The target was a DUF4936 domain-containing protein from Pandoraea.

Target sequence: MAAMHCYVYYRVAGAQASAARALVDALFQRMAAGSSATPRLQIRCDPVTGEHDGATSDATWMELYPDVSPGFVEQLEQQAAQLGLTQLLEGGRHVECFCDAPPCA

Starting antibody Fv, numbered sequentially along each chain: VH: QVQLVQSGSEVKKPGASVKVSCKASGYTFTNYEISWVRQAPGQGLEWMGWILFYNGLAKYGNNLQGRVTVTTDTSTATAYMEVRSLTSDDTAVYYCARDDFYVDGPDKYVWGQGTLVTVSS VL: DVVMTQSPLSLPVTLGQPASISCRSSQSLSTSYGILLLNWFQQRPGQSPRRLIYKASNRDSGVPDRFSGSGSGTTFTLKISRVEAEDVGIYYCMQTMQVPRTFGQGTKVEIK

The two are predicted to dock like this:
Amino acid sequence: MAAMHCYVYYRVAGAQASAARALVDALFQRMAAGSSATPRLQIRCDPVTGEHDGATSDATWMELYPDVSPGFVEQLEQQAAQLGLTQLLEGGRHVECFCDAPPCA
Amino acid sequence: QVQLVQSGSEVKKPGASVKVSCKASGYTFTNYEISWVRQAPGQGLEWMGWILFYNGLAKYGNNLQGRVTVTTDTSTATAYMEVRSLTSDDTAVYYCARDDFYVDGPDKYVWGQGTLVTVSS
Amino acid sequence: DVVMTQSPLSLPVTLGQPASISCRSSQSLSTSYGILLLNWFQQRPGQSPRRLIYKASNRDSGVPDRFSGSGSGTTFTLKISRVEAEDVGIYYCMQTMQVPRTFGQGTKVEIK
Repeated sequence: MAAMHCYVYYRVAGAQASAARALVDALFQRMAAGSSATPRLQIRCDPVTGEHDGATSDATWMELYPDVSPGFVEQLEQQAAQLGLTQLLEGGRHVECFCDAPPCA
Repeated sequence: QVQLVQSGSEVKKPGASVKVSCKASGYTFTNYEISWVRQAPGQGLEWMGWILFYNGLAKYGNNLQGRVTVTTDTSTATAYMEVRSLTSDDTAVYYCARDDFYVDGPDKYVWGQGTLVTVSS
Repeated sequence: DVVMTQSPLSLPVTLGQPASISCRSSQSLSTSYGILLLNWFQQRPGQSPRRLIYKASNRDSGVPDRFSGSGSGTTFTLKISRVEAEDVGIYYCMQTMQVPRTFGQGTKVEIK
């Protein structure tokens, strides 16, 4: 099976950023137990200036989970809810998973 | 064998504080979270709060008005819950419980024996 | 907070007959992948609670198979297929979809 990578993105209100960060850190700790790949948190930035969102306004965050197994996202979203992360966010957590493209034929 | 053993009953006057301990054994303490739940006489269960061992983040029930603090001591595998500014409405049995938060499965949710706290003037 | 509403609050039953306890939540307890974050607890007289059912339908070890849980979305049911004397006590549902956790009011099961 080609490696599968999952990306989770959502909006975080500036007033909630500190609390959301603490919960994402806890979520990474939970999901990284028994995993070889380190999850990462990214914040959308301006492609021209390199400055990221969130100083005074809402921001878009992305959680990156490299090299995960089928079924990972189901467990991830259960843990995010139970931690209180999901309820903290405006709107939903959006999940997309990608595998490497097959070589050309 | 997983056990949660709580400190003994307490009688307090209004305005005082109480700190209940919950000693865990039979498992790796930092692999599971501890929740606190109370039950007033003849009443139902009320979730009071928990603390995440990883980063010390605590969450509490919304009606507790900042009077509750939960802490842990990993060196002794002991969780603590303190209620400040006690009123007679705080008379209850206080339970600690190991939450199944970390790992799904049977038998992951375990309760202490309960600690009666009586607040009377 | 998620409000959990149990019915009935008092349930007198005849030994050997079925019993059914309902729990309704003010918002969905289903993750986007269909996992139902609802537990059932039993509290026998004078004892600490114990969990019977997790994730709406999974029995803990040592829980007799006469106990079963079901539900979807906001409506959940605990059934006892044949009530025994040892089943007397108060039964609580609890949601784990949000923090703070919240319990239903409890259903007191008694033998007629």

Every structure and binding outcome here was computed, and none was measured.

The first design combined VH Tyr54Phe, VH Phe101Tyr and VL Ser30Thr, and the short version was likely far worse binding. VH Tyr54 had rested against target Asp25 and Gln29, and VH Phe101 against target Arg30, Gln82 and Leu83, while VL Ser30 had made no steady contact. The new complex could not be modelled reliably, so no single swap could be blamed.

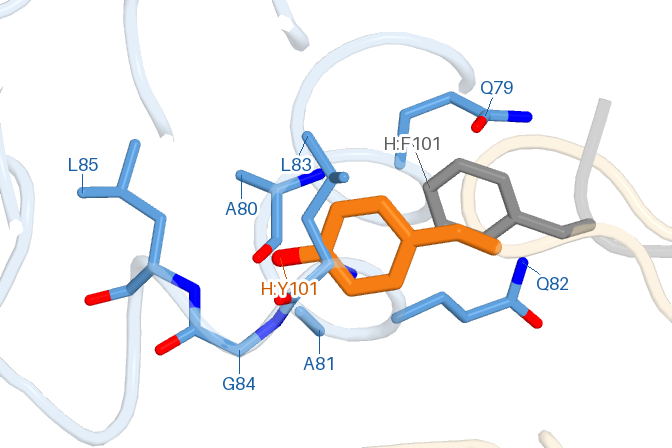
VH Phe101Tyr is laid onto the earlier pose, with the old side chain gray, the new one orange and target residues, including Gln79, Gln82 and Leu83, blue. In every panel, a dashed line is a polar contact in that particular model; the discussion ignores those that don't recur across predictions.

Binding was next evaluated for VL Thr31Ile with VL Leu37Ile, which were predicted to hurt it badly. In CDR-L1, Thr31 had only grazed target Gln78, whereas Leu37 had packed against target Gln78 and Gln82. Isoleucine branches closer to the backbone than leucine and may have fitted poorly, but no dependable pose emerged to show this.

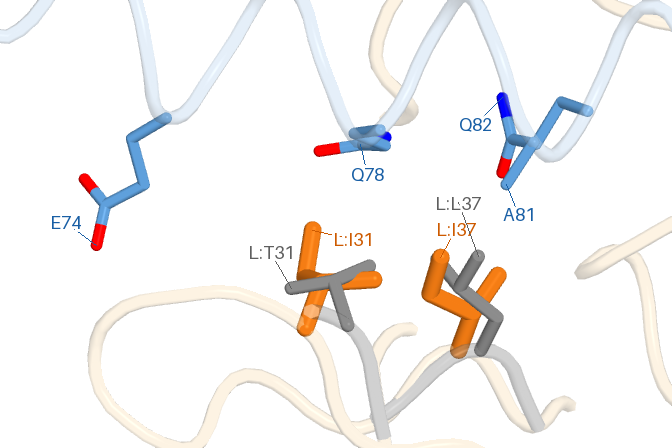
VL Leu37Ile and Thr31Ile are overlaid on the earlier pose beside target Gln78 and Gln82.

Scoring VH Tyr32Gln with VL Val99Ile suggested better binding than the starting design. Neither residue at VH position 32 touched the target steadily. In CDR-L3, Ile99 kept valine's backbone hydrogen bond to target Gln87 but lacked its packing against target Gly84. These contacts did not explain the gain. Both swaps were carried forward.

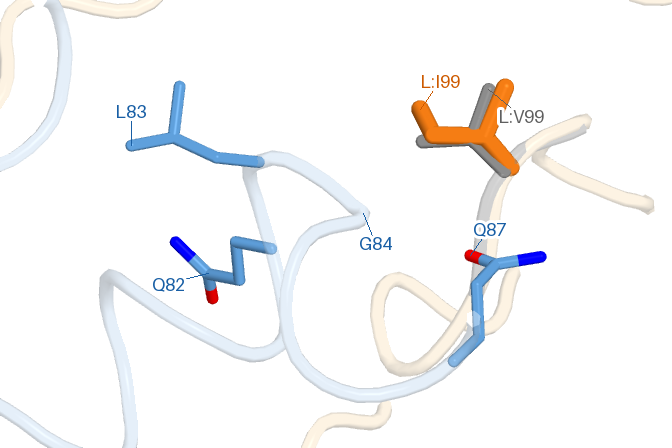
VL Val99Ile is shown with target Gly84 and Gln87.

The reversal VL Ile99Val left the predicted hold on the target about as it was. Both residues bonded to target Gln87 through the backbone, which needs no particular side chain. The preceding gain therefore probably came from VH Tyr32Gln, acting indirectly. VL Ile99 stayed.

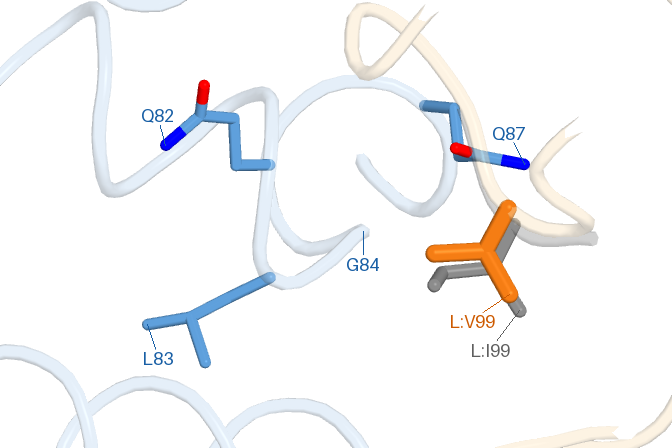
VL Ile99Val appears beside target Gly84 and Gln87.

For VH Asp107Leu with VL Leu37Phe, the prediction was far worse binding than the best design so far. VH Asp107 had no steady target contact, while VL Leu37 had lain against target Gln78 and Gln82. A ring may have crowded that spot, or losing the charge may have disturbed CDR-H3, but the pose was too uncertain to tell.

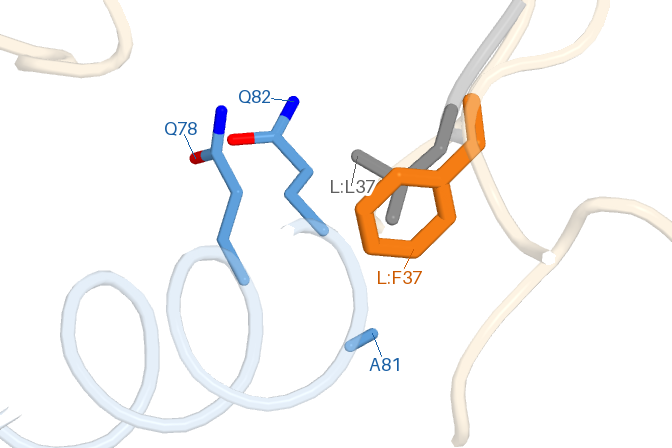
VL Leu37Phe is drawn with target Gln78, Ala81 and Gln82.

VH Phe101Leu, evaluated alone, neither helped nor hurt predicted binding appreciably. In the best design so far, this CDR-H3 phenylalanine touched target Arg30 and Gln79, and leucine kept only the Arg30 contact. A smaller hydrophobic side chain apparently sufficed, though the swap was not adopted.

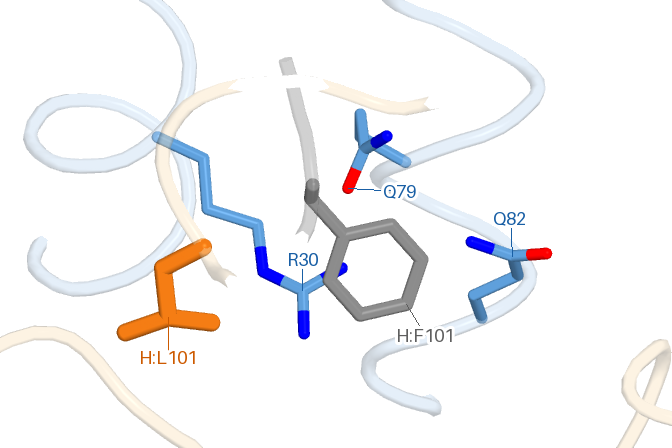
VH Phe101Leu is shown with target Arg30 and Gln79.

Modelling VH Val103Tyr suggested better binding. This CDR-H3 valine had reached only target Met31, whereas tyrosine spread across Met31, Ala33, Gly34, Phe72 and Gln75. Its broad ring probably covered a largely nonpolar patch that valine was too short to span. VH Thr30 also gained a hydrogen bond to target Gln29, and the swap was kept.

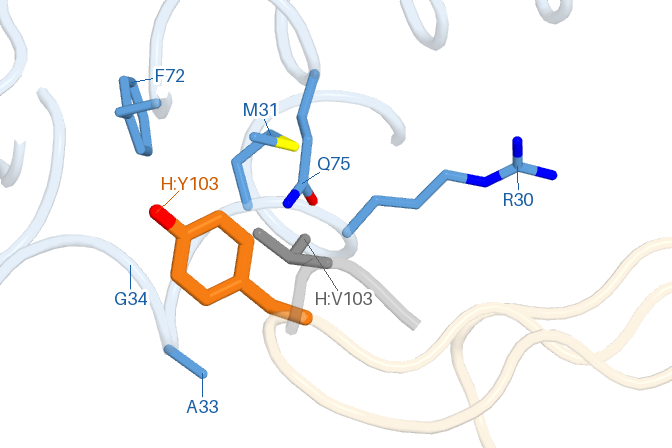
VH Val103Tyr appears among target Met31, Ala33, Gly34, Phe72 and Gln75.

VL Leu37Ile with VL Thr96Phe left the predicted hold far looser. Both original residues had packed against target Gln82, and Thr96, in CDR-L3, had also hydrogen-bonded to it. Phenylalanine added considerable bulk, so crowding was plausible, although no trustworthy pose was obtained and the swaps could not be separated.

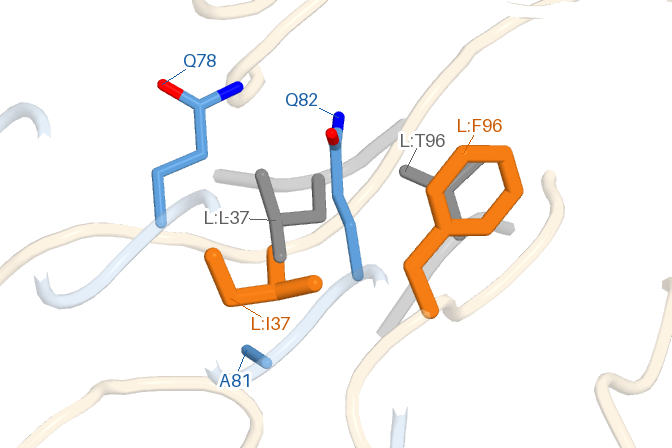
VL Leu37Ile and Thr96Phe are drawn with target Gln78 and Gln82.

For VH Phe101Leu, VL Thr31Arg and VL Thr96Ile together, the computed verdict was far worse binding. VH Phe101 had contacted target Arg30, Met31 and Gln79, VL Thr31 had skimmed target Glu77 and Gln78, and VL Thr96 had bonded to target Gln82. The binder could not be placed reliably. Because the leucine had been tolerated earlier, suspicion fell on the VL swaps.

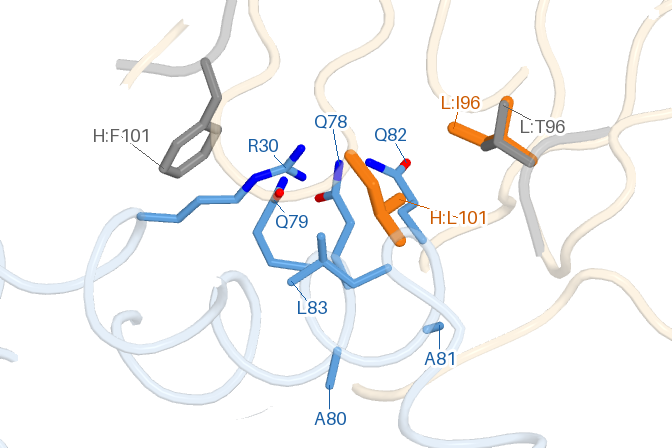
VH Phe101Leu and VL Thr96Ile are overlaid on the earlier pose near target Arg30, Gln79 and Gln82.

Binding was evaluated for VL Thr96His with VL Met97Leu, which hurt it greatly in the prediction. VL His96 still packed against and hydrogen-bonded to target Gln82, and VL position 97 remained marginal. Elsewhere, VH Tyr102 gained contact with target Ala33, but VH Phe101 lost target Met31 and Gln79, and VH Thr30 lost its bond to target Gln29. The larger histidine may have shifted the whole binder.

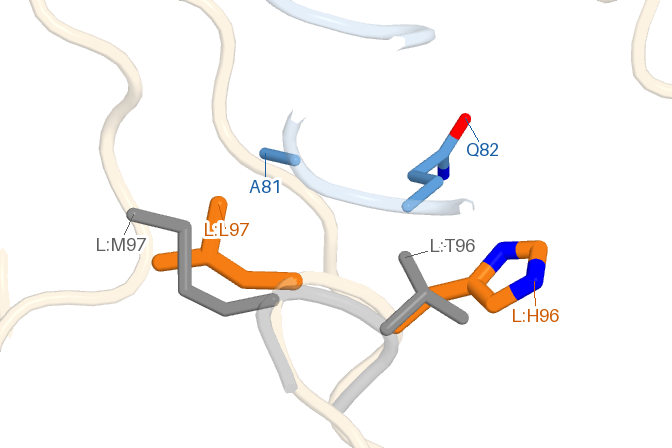
VL Thr96His and Met97Leu are shown with target Ala81 and Gln82.

Scoring VH Thr30Asn with VH Tyr54Phe pointed to better predicted binding. In CDR-H1, Asn30 replaced the hydrogen bond to target Gln29 with packing. In CDR-H2, Phe54 covered target Asp25, Ala26 and Gln29 just as tyrosine had, suggesting that the hydroxyl was dispensable. Neither change clearly explained the gain, and both were retained.

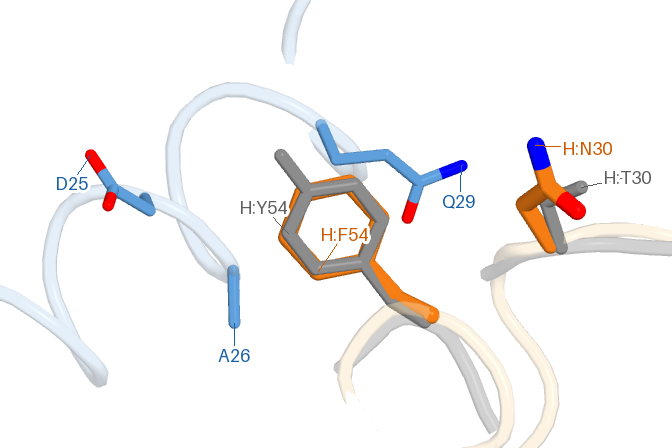
VH Tyr54Phe and Thr30Asn appear beside target Asp25, Ala26 and Gln29.

VH Leu57Val, VH Phe101Tyr and VH Asp107Pro left the predicted hold tighter than in the best design so far. VH Tyr101 kept the ring's contacts and added a hydrogen bond to target Gln75, presumably through its hydroxyl, while VH Tyr103 gained a backbone bond to the same glutamine. VH Val57 only brushed target Leu23, where leucine had packed, and VH Pro107 gave up a faint contact with target Gln78. The new bonds offered a plausible explanation, though proline may also have stiffened CDR-H3. All three swaps went forward.

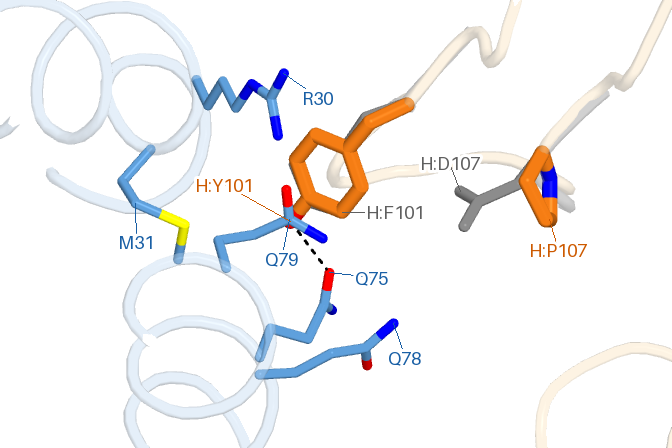
VH Phe101Tyr and Asp107Pro are drawn with target Arg30, Met31, Gln75, Gln78 and Gln79.

The short version for VH Tyr101Arg was likely far worse binding. Arginine kept none of tyrosine's steady contacts with target Arg30, Met31, Gln75 and Gln79, and VH Tyr103 lost its backbone bond. A flexible, positively charged side chain probably suited a site beside target Arg30 poorly.

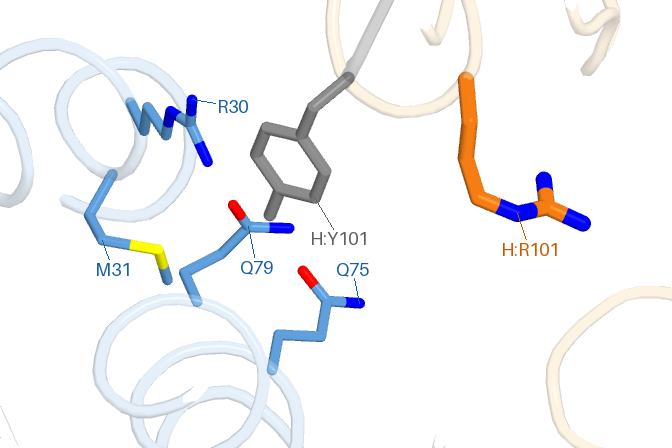
VH Tyr101Arg is shown with target Arg30, Met31, Gln75 and Gln79.

On evaluation, VL Gln98Asn did little to help or hurt predicted binding. Both amides rested against target Gln87, so the extra length of glutamine seemed unimportant at this CDR-L3 position. The swap was not kept.

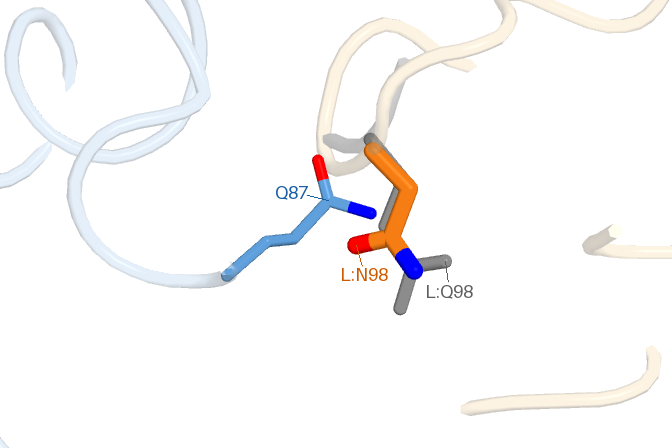
VL Gln98Asn appears beside target Gln87.

Modelling VH Asn55Val with VH Tyr103Arg suggested much poorer binding. In CDR-H2, Val55 touched target Ala26 but lacked the amide to repeat asparagine's hydrogen bond to the target Ala22 backbone, and neighbouring VH Phe54 lost its packing. VH Arg103 bonded to the target Met31 backbone but gave up target Gly34 and Gln75. Either swap could have caused the decline.

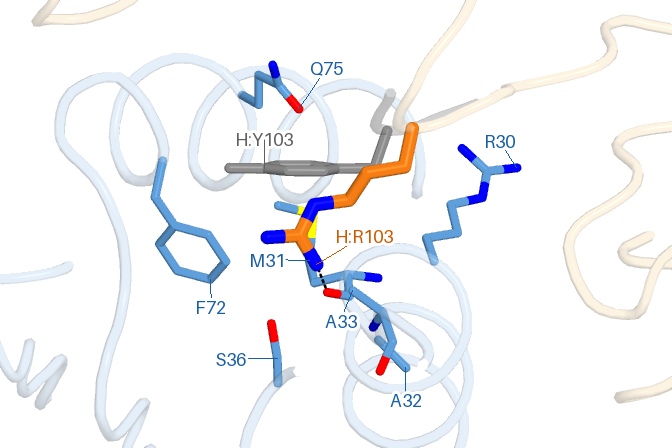
VH Tyr103Arg is drawn with target Met31, Ala33, Phe72 and Gln75.

VH Asn31His with VL Arg101Ser left the predicted hold looser. In CDR-H1, His31 traded a backbone hydrogen bond to target Arg30 for packing against target Gln29 and Arg30. In CDR-L3, Arg101 had lain against target Gln82 and bonded to its backbone, which serine seemed too short to reach. VL Thr96 and VH Tyr103 also lost their hydrogen bonds, and the pair was discarded.

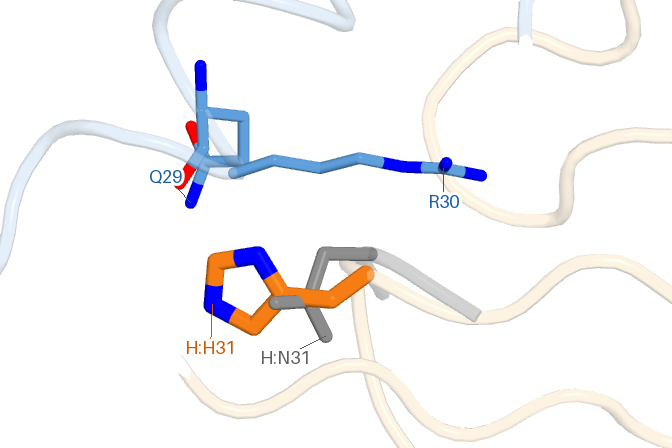
VH Asn31His is shown with target Gln29 and Arg30.

For VL Thr96Val with VL Gln98Leu, the prediction was essentially no change. VL Val96 lost the hydrogen bond to target Gln82 but kept the packing, and VL Leu98 still met target Gln87. Since valine resembles threonine in shape, fit probably mattered more than the hydroxyl. Neither swap was adopted.

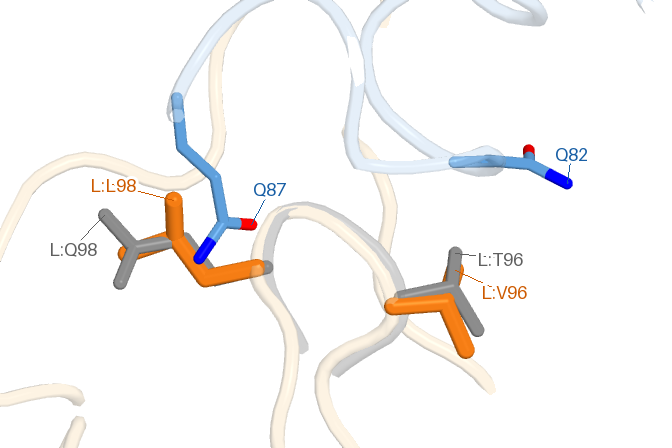
VL Thr96Val and Gln98Leu appear beside target Gln82 and Gln87.

The best design overall carried VH Thr30Asn, Tyr32Gln, Tyr54Phe, Leu57Val, Phe101Tyr, Val103Tyr and Asp107Pro, together with VL Val99Ile. It was predicted to bind far better than the starting design.

Final sequence: VH: QVQLVQSGSEVKKPGASVKVSCKASGYTFNNQEISWVRQAPGQGLEWMGWILFFNGVAKYGNNLQGRVTVTTDTSTATAYMEVRSLTSDDTAVYYCARDDYYYDGPPKYVWGQGTLVTVSS VL: DVVMTQSPLSLPVTLGQPASISCRSSQSLSTSYGILLLNWFQQRPGQSPRRLIYKASNRDSGVPDRFSGSGSGTTFTLKISRVEAEDVGIYYCMQTMQIPRTFGQGTKVEIK

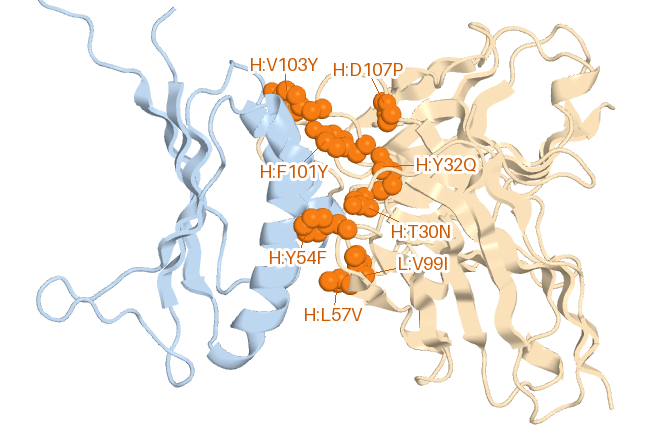
The final complex is shown with the target pale blue, the binder pale orange and the changed side chains as orange spheres.

Against this target, the predictions favored an aromatic CDR-H3, with VH Tyr103 covering the patch around target Met31 and Phe72. VH position 101 called for an uncharged side chain against target Arg30, where leucine or phenylalanine served and tyrosine also reached target Gln75. The best model paired VH Glu33 with target Arg30 in a salt bridge, set hydrophobic VH Trp50 and Leu52 against target Leu83, and kept a ring at VH position 54 beside the hydrogen-bonding VH Asn55.

In VL, the predictions favored surrounding target Gln82 with Leu37, the long Arg101 and a compact threonine or valine at position 96. VL Tyr33 lay along target Val73, Glu74 and Glu77, while VL positions 98 and 99 tolerated modest changes. The clearest swap to avoid was arginine at VH position 101. Larger residues at VL position 96, arginine at VH position 103, and replacements of VL Leu37, VL Arg101 or VH Asn55 also appeared unfavorable, although each was tested only alongside other swaps.